# Mutating an antibody Fv against a Bacillota helix-turn-helix protein

The target was a cro/C1-type helix-turn-helix domain-containing protein from Bacillota, possibly represented here by just one domain.

Target sequence: MTKKVIVKIHELTKEKGISLRELSRLTDIRHAALSELANQKRQNINFKHIEKIAEAFNIEDIRDIIDFDKNNY

Starting Fv, heavy chain (HC) and light chain (LC): VH: EVQLVESGGGLVQPGGSLRLSCAASGFDITKVTMHWVRQAPGKGLEWVASILLVLDKTYYADSVKGRFTISADTSKNTAYLQMNSLRAEDTAVYYCARTHDLSTDDLAMAYWGQGTLVTVSS VL: DIQMTQSPSSLSASVGDRVTITCRASQSIDDDLAWYQQKPGKAPKLLIYSATSLQSGVPSRFSGSRSGTDFTLTISSLQPEDFATYYCQQDYSTRSTFGEGTKVEIK

The two are predicted to dock like this:
């Protein structure tokens, strides 16, 4: 088993009570691209997208946006 | 019932200042984006400023940037527009408006106040 | 900024007419377009959001459509209370912009 990347965008939007469409507006990332990233429909990540999301949420730790899946209980 | 009530308009000389208030009831201003939109006499609608409190973001039209400041007091559920260095072209009815809840996909300005008139003349 | 070019600037119509108002965006704005109605001395009222979705409480004779960057508001059968000025607005950008307005007058 290899390490698995997770994307935490849905958790961030839920925590702040905003929609993915509002995040699209705030980041100037197309809604479809955000949806694909949030649902991990692609095998690549755009650095600029991560930077824009971090700025929108005032995030300093990239692990709040992407992380490795942790088998913690 | 959602209500938005603007106040603070009036007559002011060029270069003067006014502070507009938008008292909100029936909803929490932290759950929406609040906007100021103005309309000069006989003219169309012009977006002025927005505040998104949950993320501490503010946005301004180029025509007012550096002169106007949007803010809010969540304890009073009230948004403000501080207008400095006023010019004749700032003469307008100023509306406050809010979106639907930020958790929805809808970004439109769903609810509006009745407006407050600002007249800038010497 | 994104320019919204609205046409016509005014039109005259009779009760029962089908009325069509158009709005063109200077760039792609997806479906992030709203239509507002404003009567003299009153605040604007939201009619259509997300290009095609009818706001609650708005009569079904109002509809919106999109073709690329061209957006259309249609009133299928004009009623006496529909004589007003109509504005489109893009909310794609945090720097929102409105069209110039279309005044619908009674013939």
């Amino acid at each position: 088993m290899t390490k698995k990347v997770i994307v935490k965008i849905h958790e961030l939007t839920k925590e702040k009570g905003i929609s993915l469409r509002e995040l699209s507006r705030l980041t100037d990332i197309r809604h479809a691209a955000l949806s694909e990233l949030a649902n991990q429909k692609r095998q690549n990540i755009n650095f600029k997208h991560i930077e824009k999301i971090a700025e929108a949420f005032n995030i300093e730790d990239i692990r709040d946006i992407i992380d490795f899946d942790k088998n913690n209980y | 019932e959602v209500q938005l009530v603007e106040s603070g308009g009036g007559l002011v000389q060029p270069g003067g200042s006014l502070r507009l208030s938008c008292a909100a009831s029936g909803f929490d201003i932290t759950k929406v984006t609040m906007h100021w939109v103005r309309q000069a006499p006989g003219k169309g609608l012009e977006w002025v400023a927005s505040i998104l409190l949950v993320l501490d973001k503010t946005y301004y039209a180029d025509s007012v940037k550096g002169r106007f400041t949007i803010s809010a007091d969540t304890s009073k559920n009230t948004a403000y527009l501080q207008m400095n260095s006023l010019r004749a072209e700032d003469t307008a009815v100023y509306y406050c408006a809010r979106t639907h809840d930020l958790s929805t996909d809808d970004l439109a300005m769903a609810y509006w106040g009745q407006g407050t008139l600002v007249t800038v003349s010497s | 900024d994104i320019q919204m070019t609205q046409s016509p600037s005014s039109l005259s119509a009779s009760v029962g007419d089908r009325v069509t108002i158009t709005c063109r965006a200077s760039q792609s704005i997806d479906d992030d377009l709203a239509w507002y109605q404003q009567k003299p001395g009153k605040a604007p009222k939201l009619l259509i959001y997300s290009a095609t979705s009818l706001q609650s409480g708005v009569p079904s004779r109002f509809s919106g459509s999109r073709s690329g960057t061209d957006f259309t508001l249609t009133i299928s059968s004009l009623q006496p209370e529909d004589f007003a000025t109509y504005y489109c607005q893009q909310d794609y950008s945090t720097r929102s912009t409105f069209g110039e307005g279309t005044k619908v007058e009674i013939k």

The site comprised helical residues Lys16, Arg21, Glu22, Arg25, Leu26, Glu55, Ala56 and Phe57, and loop residues Gly17, Ile18, Ser19, Asp28 and Asn58. Antibody residues are labeled HC or LC and numbered sequentially along each chain; unlabeled residues belong to the target.

All structures were modeled, so every effect on binding is a prediction rather than a measurement. Each mutant was compared with its parent, the best design up to that point.

## HC Leu55Ser/Leu102Met/Leu107Arg

HC Leu55Ser/Leu102Met/Leu107Arg was predicted to be strongly deleterious. In the parent, HC Leu55 in CDR-H2 lay against Lys16 and Phe57, while in CDR-H3, HC Leu102 touched Ile18 and Glu22, and HC Leu107 touched Arg21, Glu22 and Arg25. The mutant could not be placed reliably, but lost hydrophobic packing and a positive charge near target arginines were plausible causes.

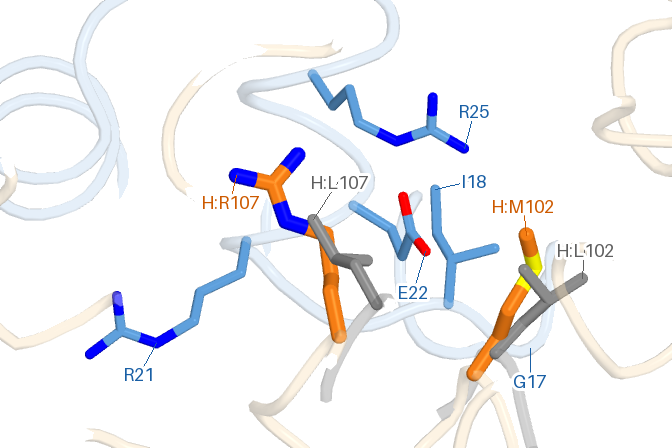
HC Leu102Met and Leu107Arg near Ile18, Arg21, Glu22 and Arg25, with old side chains gray, new ones orange and target residues blue. Here and below, any dashes link polar atoms that lie close in one sampled model; the text follows the consensus of the predictions, so the two can differ.

## HC Leu55Gly/Ser103Asn and LC Tyr92His

Combining HC Leu55Gly/Ser103Asn with LC Tyr92His was computed to be highly unfavorable, and left the binding mode uncertain. HC Ser103 had hydrogen-bonded to Gly17, backbone to backbone, and LC Tyr92 had only grazed Arg25 and Asp28. Glycine removed the HC Leu55 side chain altogether, making it a likely suspect.

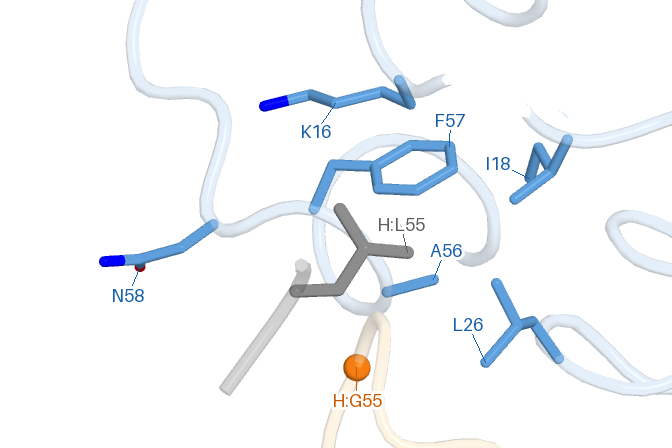
HC Leu55Gly beside Lys16, Phe57 and Asn58.

## HC His100Phe

HC His100Phe was predicted to be beneficial and became the parent. Neither residue at this CDR-H3 position touched the target consistently, so contacts did not explain the gain. The more hydrophobic ring may have supported the loop from within.

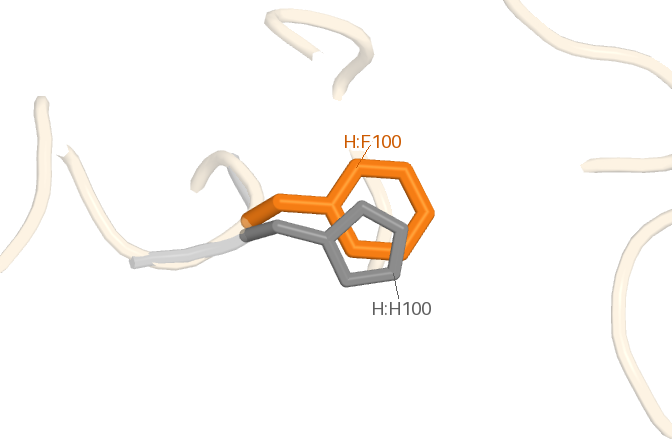
HC His100Phe, with no target residue close enough to draw.

## HC Lys57Tyr/Leu102Arg and LC Tyr92Trp

A large deleterious effect was predicted for HC Lys57Tyr/Leu102Arg with LC Tyr92Trp. HC Lys57 had rested on Ala56 and hydrogen-bonded to Asn58 and the Glu55 backbone, whereas LC Tyr92 was peripheral. No dependable complex emerged. Losing the lysine's amine, or putting a charge against Ile18 at HC 102, could have been responsible.

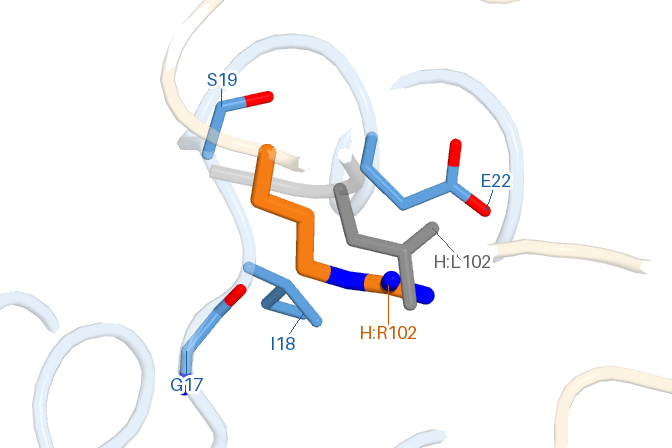
HC Leu102Arg, laid onto the parent's pose, near Ile18, Ser19 and Glu22.

## HC Leu52Phe/Thr104Ile and LC Asp32Phe

HC Leu52Phe/Thr104Ile with LC Asp32Phe was computed to be very unfavorable, with no trustworthy bound arrangement. Previously, HC Leu52 met Leu26, the HC Thr104 backbone bonded to Ser19, and LC Asp32 formed a salt bridge with Arg21. Crowding near Leu26 and loss of that charge pair were both possible explanations.

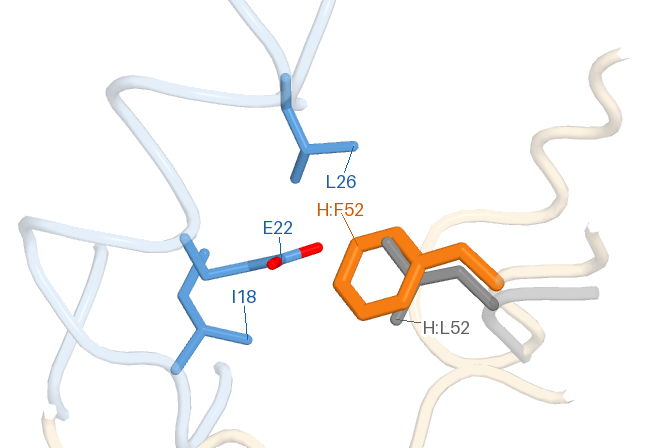
HC Leu52Phe near Ile18, Glu22 and Leu26.

## HC Lys31Arg

HC Lys31Arg was predicted to be neutral, and the parent was kept. The CDR-H1 lysine had no stable contact, whereas arginine lay against Gly17 and hydrogen-bonded to the Lys16 and Gly17 backbone. A guanidinium group suits exposed carbonyls, but the cost of ordering and desolvating it may have offset the gain.

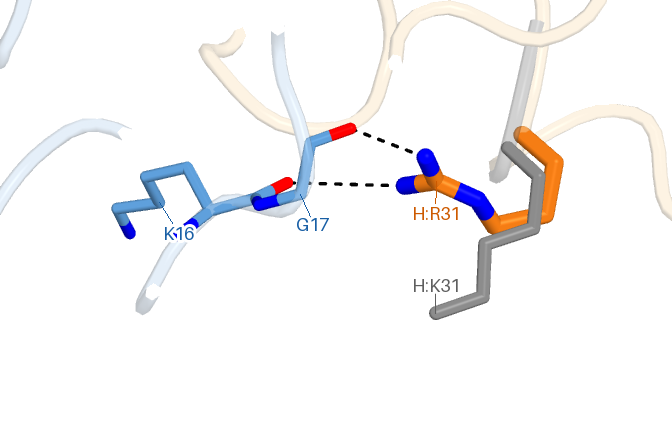
HC Lys31Arg beside Lys16 and Gly17.

## LC Thr94Val

LC Thr94Val in CDR-L3 was computed to be unfavorable. Valine swaps threonine's hydroxyl for a methyl group, and it leaned on Arg25 and Leu26 just as threonine had. The contacts offered no reason for the decline.

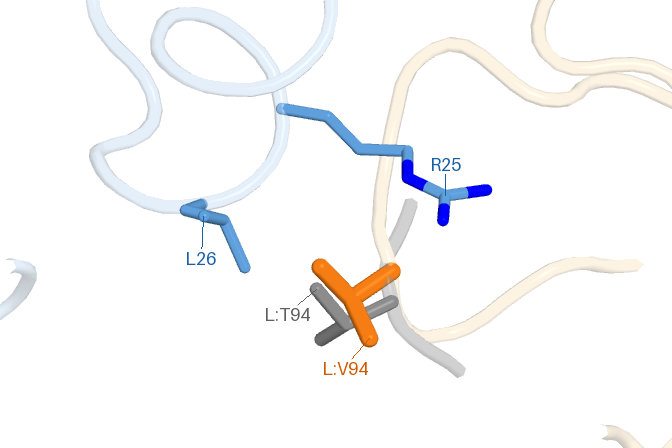
LC Thr94Val against Arg25 and Leu26.

## HC Val32Ala/Thr33Asn/Val54Thr

The HC Val32Ala/Thr33Asn/Val54Thr mutant was predicted to be severely deleterious, and its position on the target was unresolved. HC Val54 had packed against Lys16, HC Thr33 had brushed Glu22 and Arg25, and HC Val32 had made no lasting contact. Replacing nonpolar bulk may have disturbed either the interface or the loops themselves.

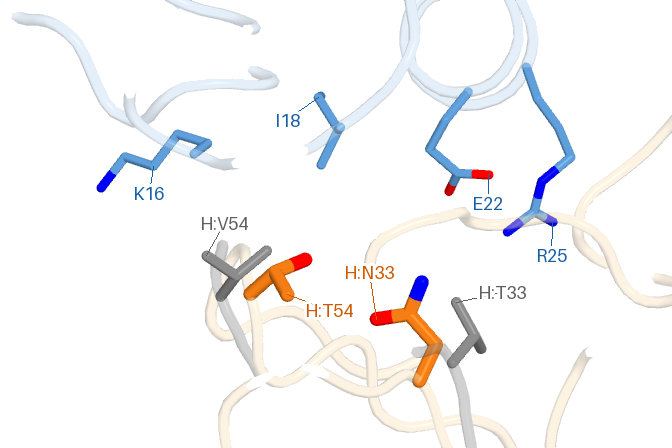
HC Val54Thr and Thr33Asn, laid onto the parent's pose, near Lys16, Glu22 and Arg25.

## HC Thr33Arg/Lys57Arg/Asp101Met

HC Thr33Arg/Lys57Arg/Asp101Met was computed to be unfavorable. HC Arg33 gained a salt bridge with Glu22 but sat close to the like-charged Arg25. HC Arg57 bonded to the Glu55 and Ala56 backbone, yet the hydrogen bonds from HC 57 and HC Leu55 to Asn58 disappeared. HC Met101 lost the aspartate's faint touch on Gly17. The new interactions apparently did not repay these costs.

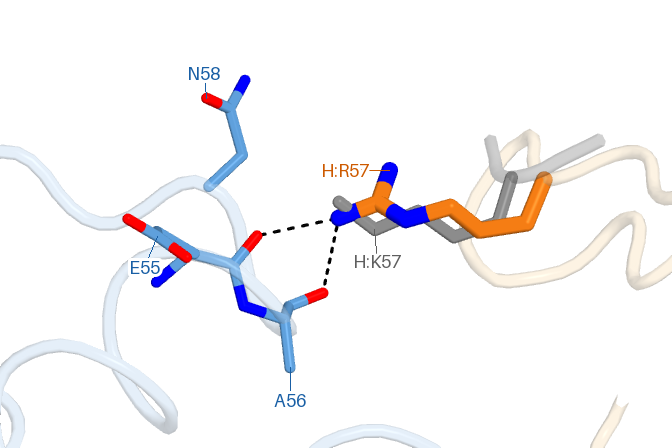
HC Lys57Arg near Glu55, Ala56 and Asn58.

## LC Asp91Gln/Thr94Val/Ser96Pro

LC Asp91Gln/Thr94Val/Ser96Pro was predicted to be beneficial and was carried forward. LC Gln91 made a backbone hydrogen bond to Arg25, which the aspartate had scarcely reached. LC Val94 kept the packing on Arg25 and Leu26, while LC Pro96, like the serine, made no steady contact but may have stiffened CDR-L3. Since the valine alone had been unfavorable, the gain presumably depended on one or both of its companions.

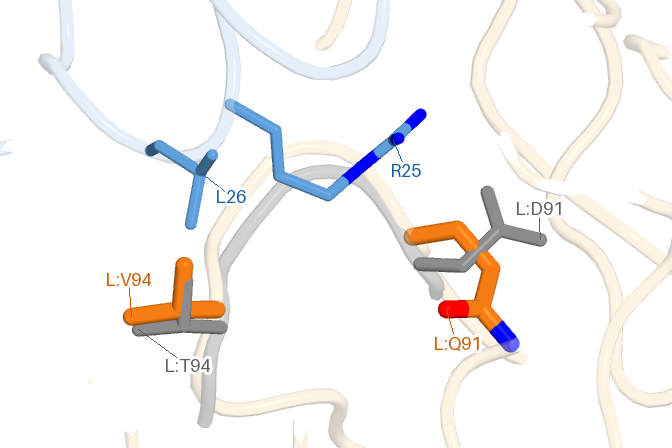
LC Thr94Val and Asp91Gln near Arg25 and Leu26.

## HC Lys31Arg/Asp106Arg and LC Asp31Asn

HC Lys31Arg/Asp106Arg with LC Asp31Asn was computed to be highly favorable and became the new parent. HC Arg31 again engaged Lys16 and Gly17, while the other mutated positions had no persistent target contact before or after. Arg21 gained packing from HC Leu107 and a salt bridge with LC Asp30, although LC Gln91 lost its bond to Arg25. HC Lys31Arg had been neutral in an earlier parent, so removing the aspartates may have helped indirectly, but no mutation could be credited individually.

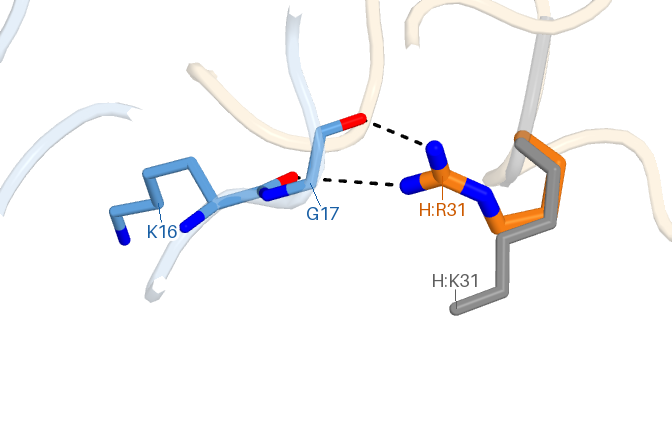
HC Lys31Arg next to Lys16 and Gly17.

## LC Val94Arg

The prediction for LC Val94Arg was deleterious. Arginine still touched Leu26 and bonded to its backbone, and HC Tyr59 gained contact there too. However, both LC 94 and HC Leu107 lost their packing on Arg25, suggesting that a long, positive side chain was a poor neighbor for it.

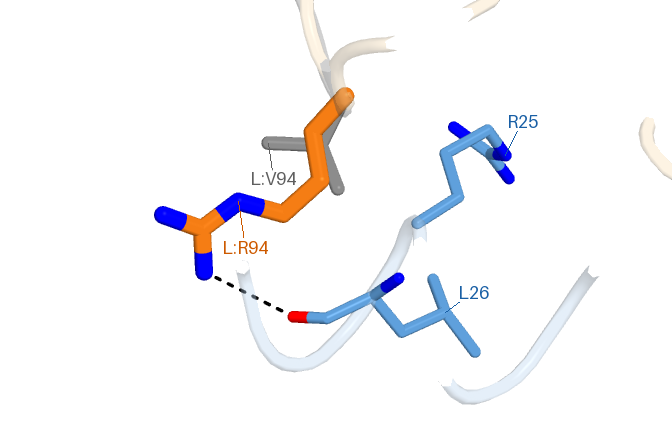
LC Val94Arg near Arg25 and Leu26.

## HC Leu55Tyr

On its own, HC Leu55Tyr was predicted to be strongly deleterious. Leucine had fitted against Lys16 and Phe57, with its backbone bonded to Asn58; the tyrosine mutant gave no convincing complex. The rigid ring was probably too large or wrongly shaped for this space.

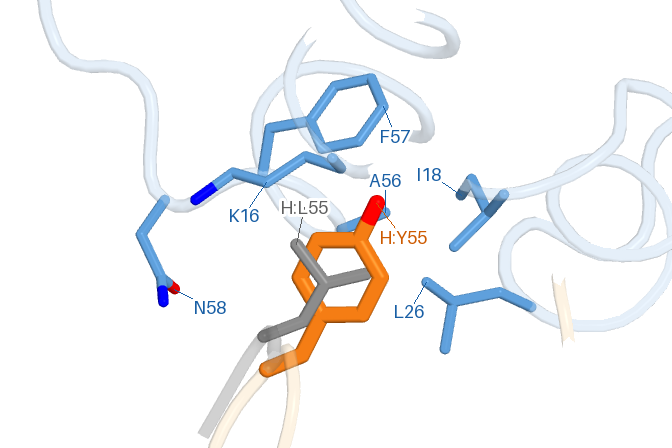
HC Leu55Tyr among Lys16, Ile18, Phe57 and Asn58.

## HC Leu102Pro/Asp105Glu and LC Ser93Leu

HC Leu102Pro/Asp105Glu with LC Ser93Leu was computed to be highly unfavorable, and could not be positioned with confidence. In the parent, HC Leu102 paired its backbone with Ser19, HC Asp105 lay against Arg21, and the LC Ser93 backbone bonded to Arg25. Proline lacks an amide hydrogen and restricts the backbone, so it may have disrupted the Ser19 pairing.

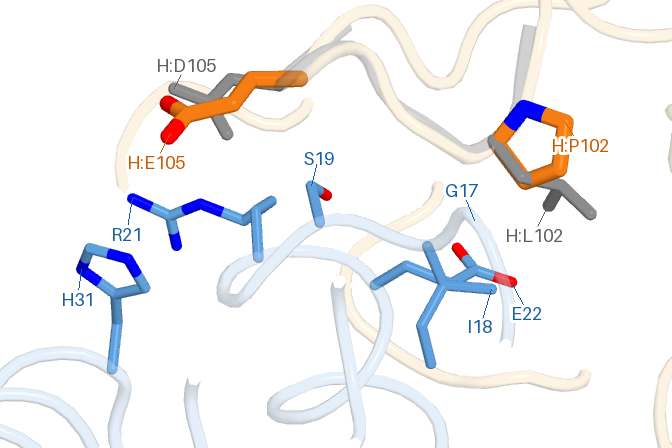
HC Leu102Pro and Asp105Glu near Ile18, Ser19, Arg21 and Glu22.

## HC Leu107Trp

HC Leu107Trp was predicted to be deleterious. Leucine had spanned Arg21 and Arg25, but tryptophan retained only Arg25. Although LC Gln91 recovered its bond to Arg25, the broad indole seemed a poorer fit between the arginines.

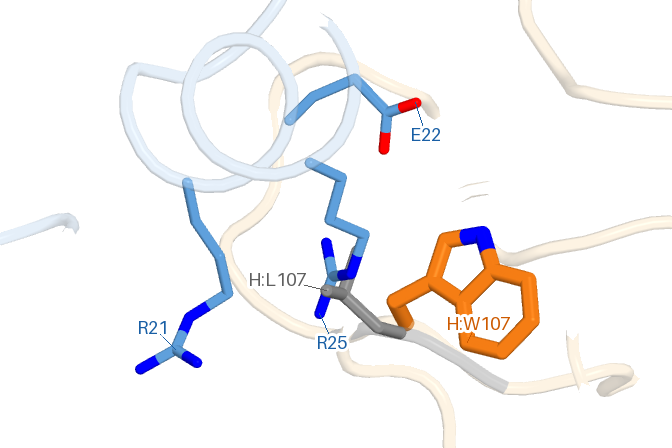
HC Leu107Trp beside Arg21, Glu22 and Arg25.

## HC Leu55Ser

Tested alone, HC Leu55Ser was computed to be very unfavorable. Serine still touched Phe57, but the Lys16 packing and the backbone bond to Asn58 were gone. Together with the glycine and tyrosine mutants, this suggested a need for a medium-sized aliphatic side chain.

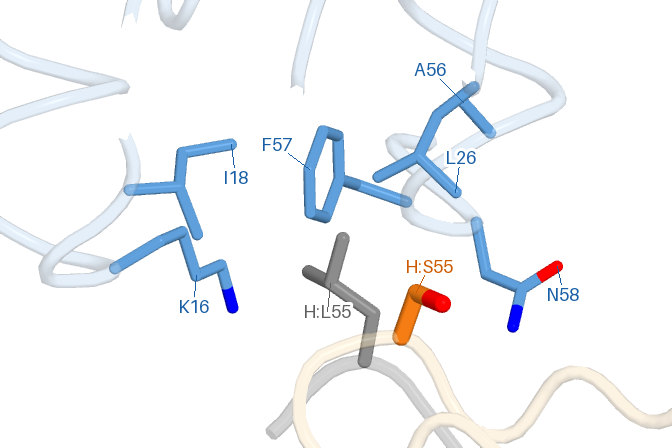
HC Leu55Ser near Lys16, Phe57 and Asn58.

## HC Arg31Lys/Ser103Gly and LC Ser93Tyr

A deleterious effect was predicted for HC Arg31Lys/Ser103Gly with LC Ser93Tyr. HC Lys31 released Lys16 and Gly17, and LC Tyr93 released Arg25. HC Gly103 kept the Gly17 bond, but CDR-H3 traded its Ser19 bonds for backbone bonds to Glu22. HC Leu102 stopped packing on Glu22, and HC Asp105 came close to that like charge. Glycine's flexibility may have permitted this rearrangement.

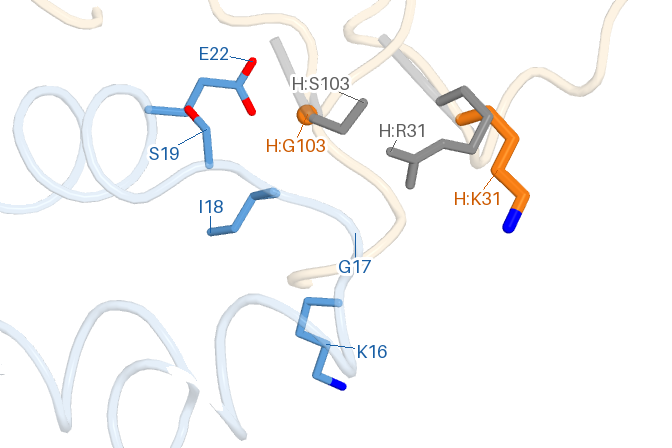
HC Ser103Gly and Arg31Lys near Lys16, Gly17, Ser19 and Glu22.

## HC Lys57Phe

HC Lys57Phe was computed to be unfavorable. The ring preserved packing on Ala56 but could not hydrogen-bond to Glu55 or Asn58, and HC Leu55 also lost its Asn58 bond. As with the arginine mutant, the decline accompanied a loss of anchoring at Asn58.

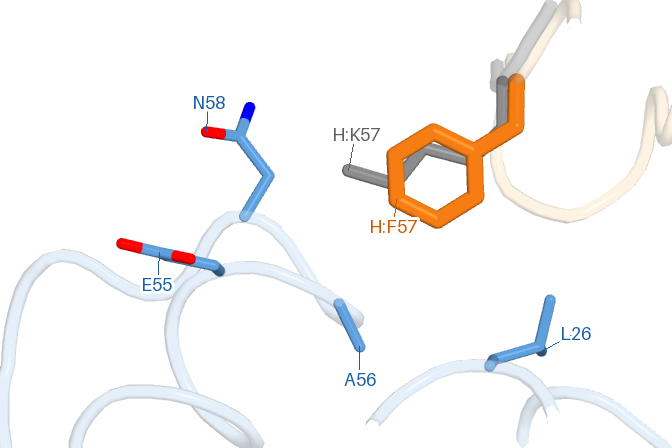
HC Lys57Phe near Glu55, Ala56 and Asn58.

## The best design

The best design carried HC Lys31Arg/His100Phe/Asp106Arg and LC Asp31Asn/Asp91Gln/Thr94Val/Ser96Pro. It was predicted to be far more favorable than the starting Fv, with a confidently modeled interface.

Final sequences: VH: EVQLVESGGGLVQPGGSLRLSCAASGFDITRVTMHWVRQAPGKGLEWVASILLVLDKTYYADSVKGRFTISADTSKNTAYLQMNSLRAEDTAVYYCARTFDLSTDRLAMAYWGQGTLVTVSS VL: DIQMTQSPSSLSASVGDRVTITCRASQSIDNDLAWYQQKPGKAPKLLIYSATSLQSGVPSRFSGSRSGTDFTLTISSLQPEDFATYYCQQQYSVRPTFGEGTKVEIK

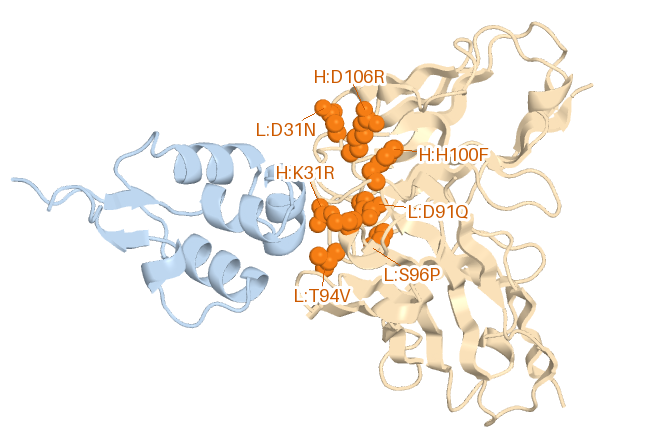
The final complex, with the target pale blue, the Fv pale orange and mutated side chains as orange spheres.

## What this target wants from a binder

The predictions favored compact aliphatic side chains over the target's nonpolar surfaces. The clearest cases were HC Leu55 against Lys16 and Phe57, and HC Leu107 across Arg21 and Arg25. HC Leu52, Val54 and Leu102 completed this packing, though they were only changed in combinations. Small LC 94 side chains covered Arg25 and Leu26, with valine retained only alongside other CDR-L3 mutations.

Around that core, the models favored HC Lys57 as a donor to Glu55 and Asn58, backbone pairing of HC 102–104 with Gly17 and Ser19, and an LC aspartate near Arg21. HC Arg31 added bonds at Lys16 and Gly17, without a predicted benefit alone. Every improvement included a mutation outside direct contact, so supporting loop positions also deserved attention.

The predictions argued against shrinking HC 55, placing aromatics at HC 55, 57 or 107, bringing positive charge close to Arg25, and disturbing the CDR-H3 backbone beside Ser19.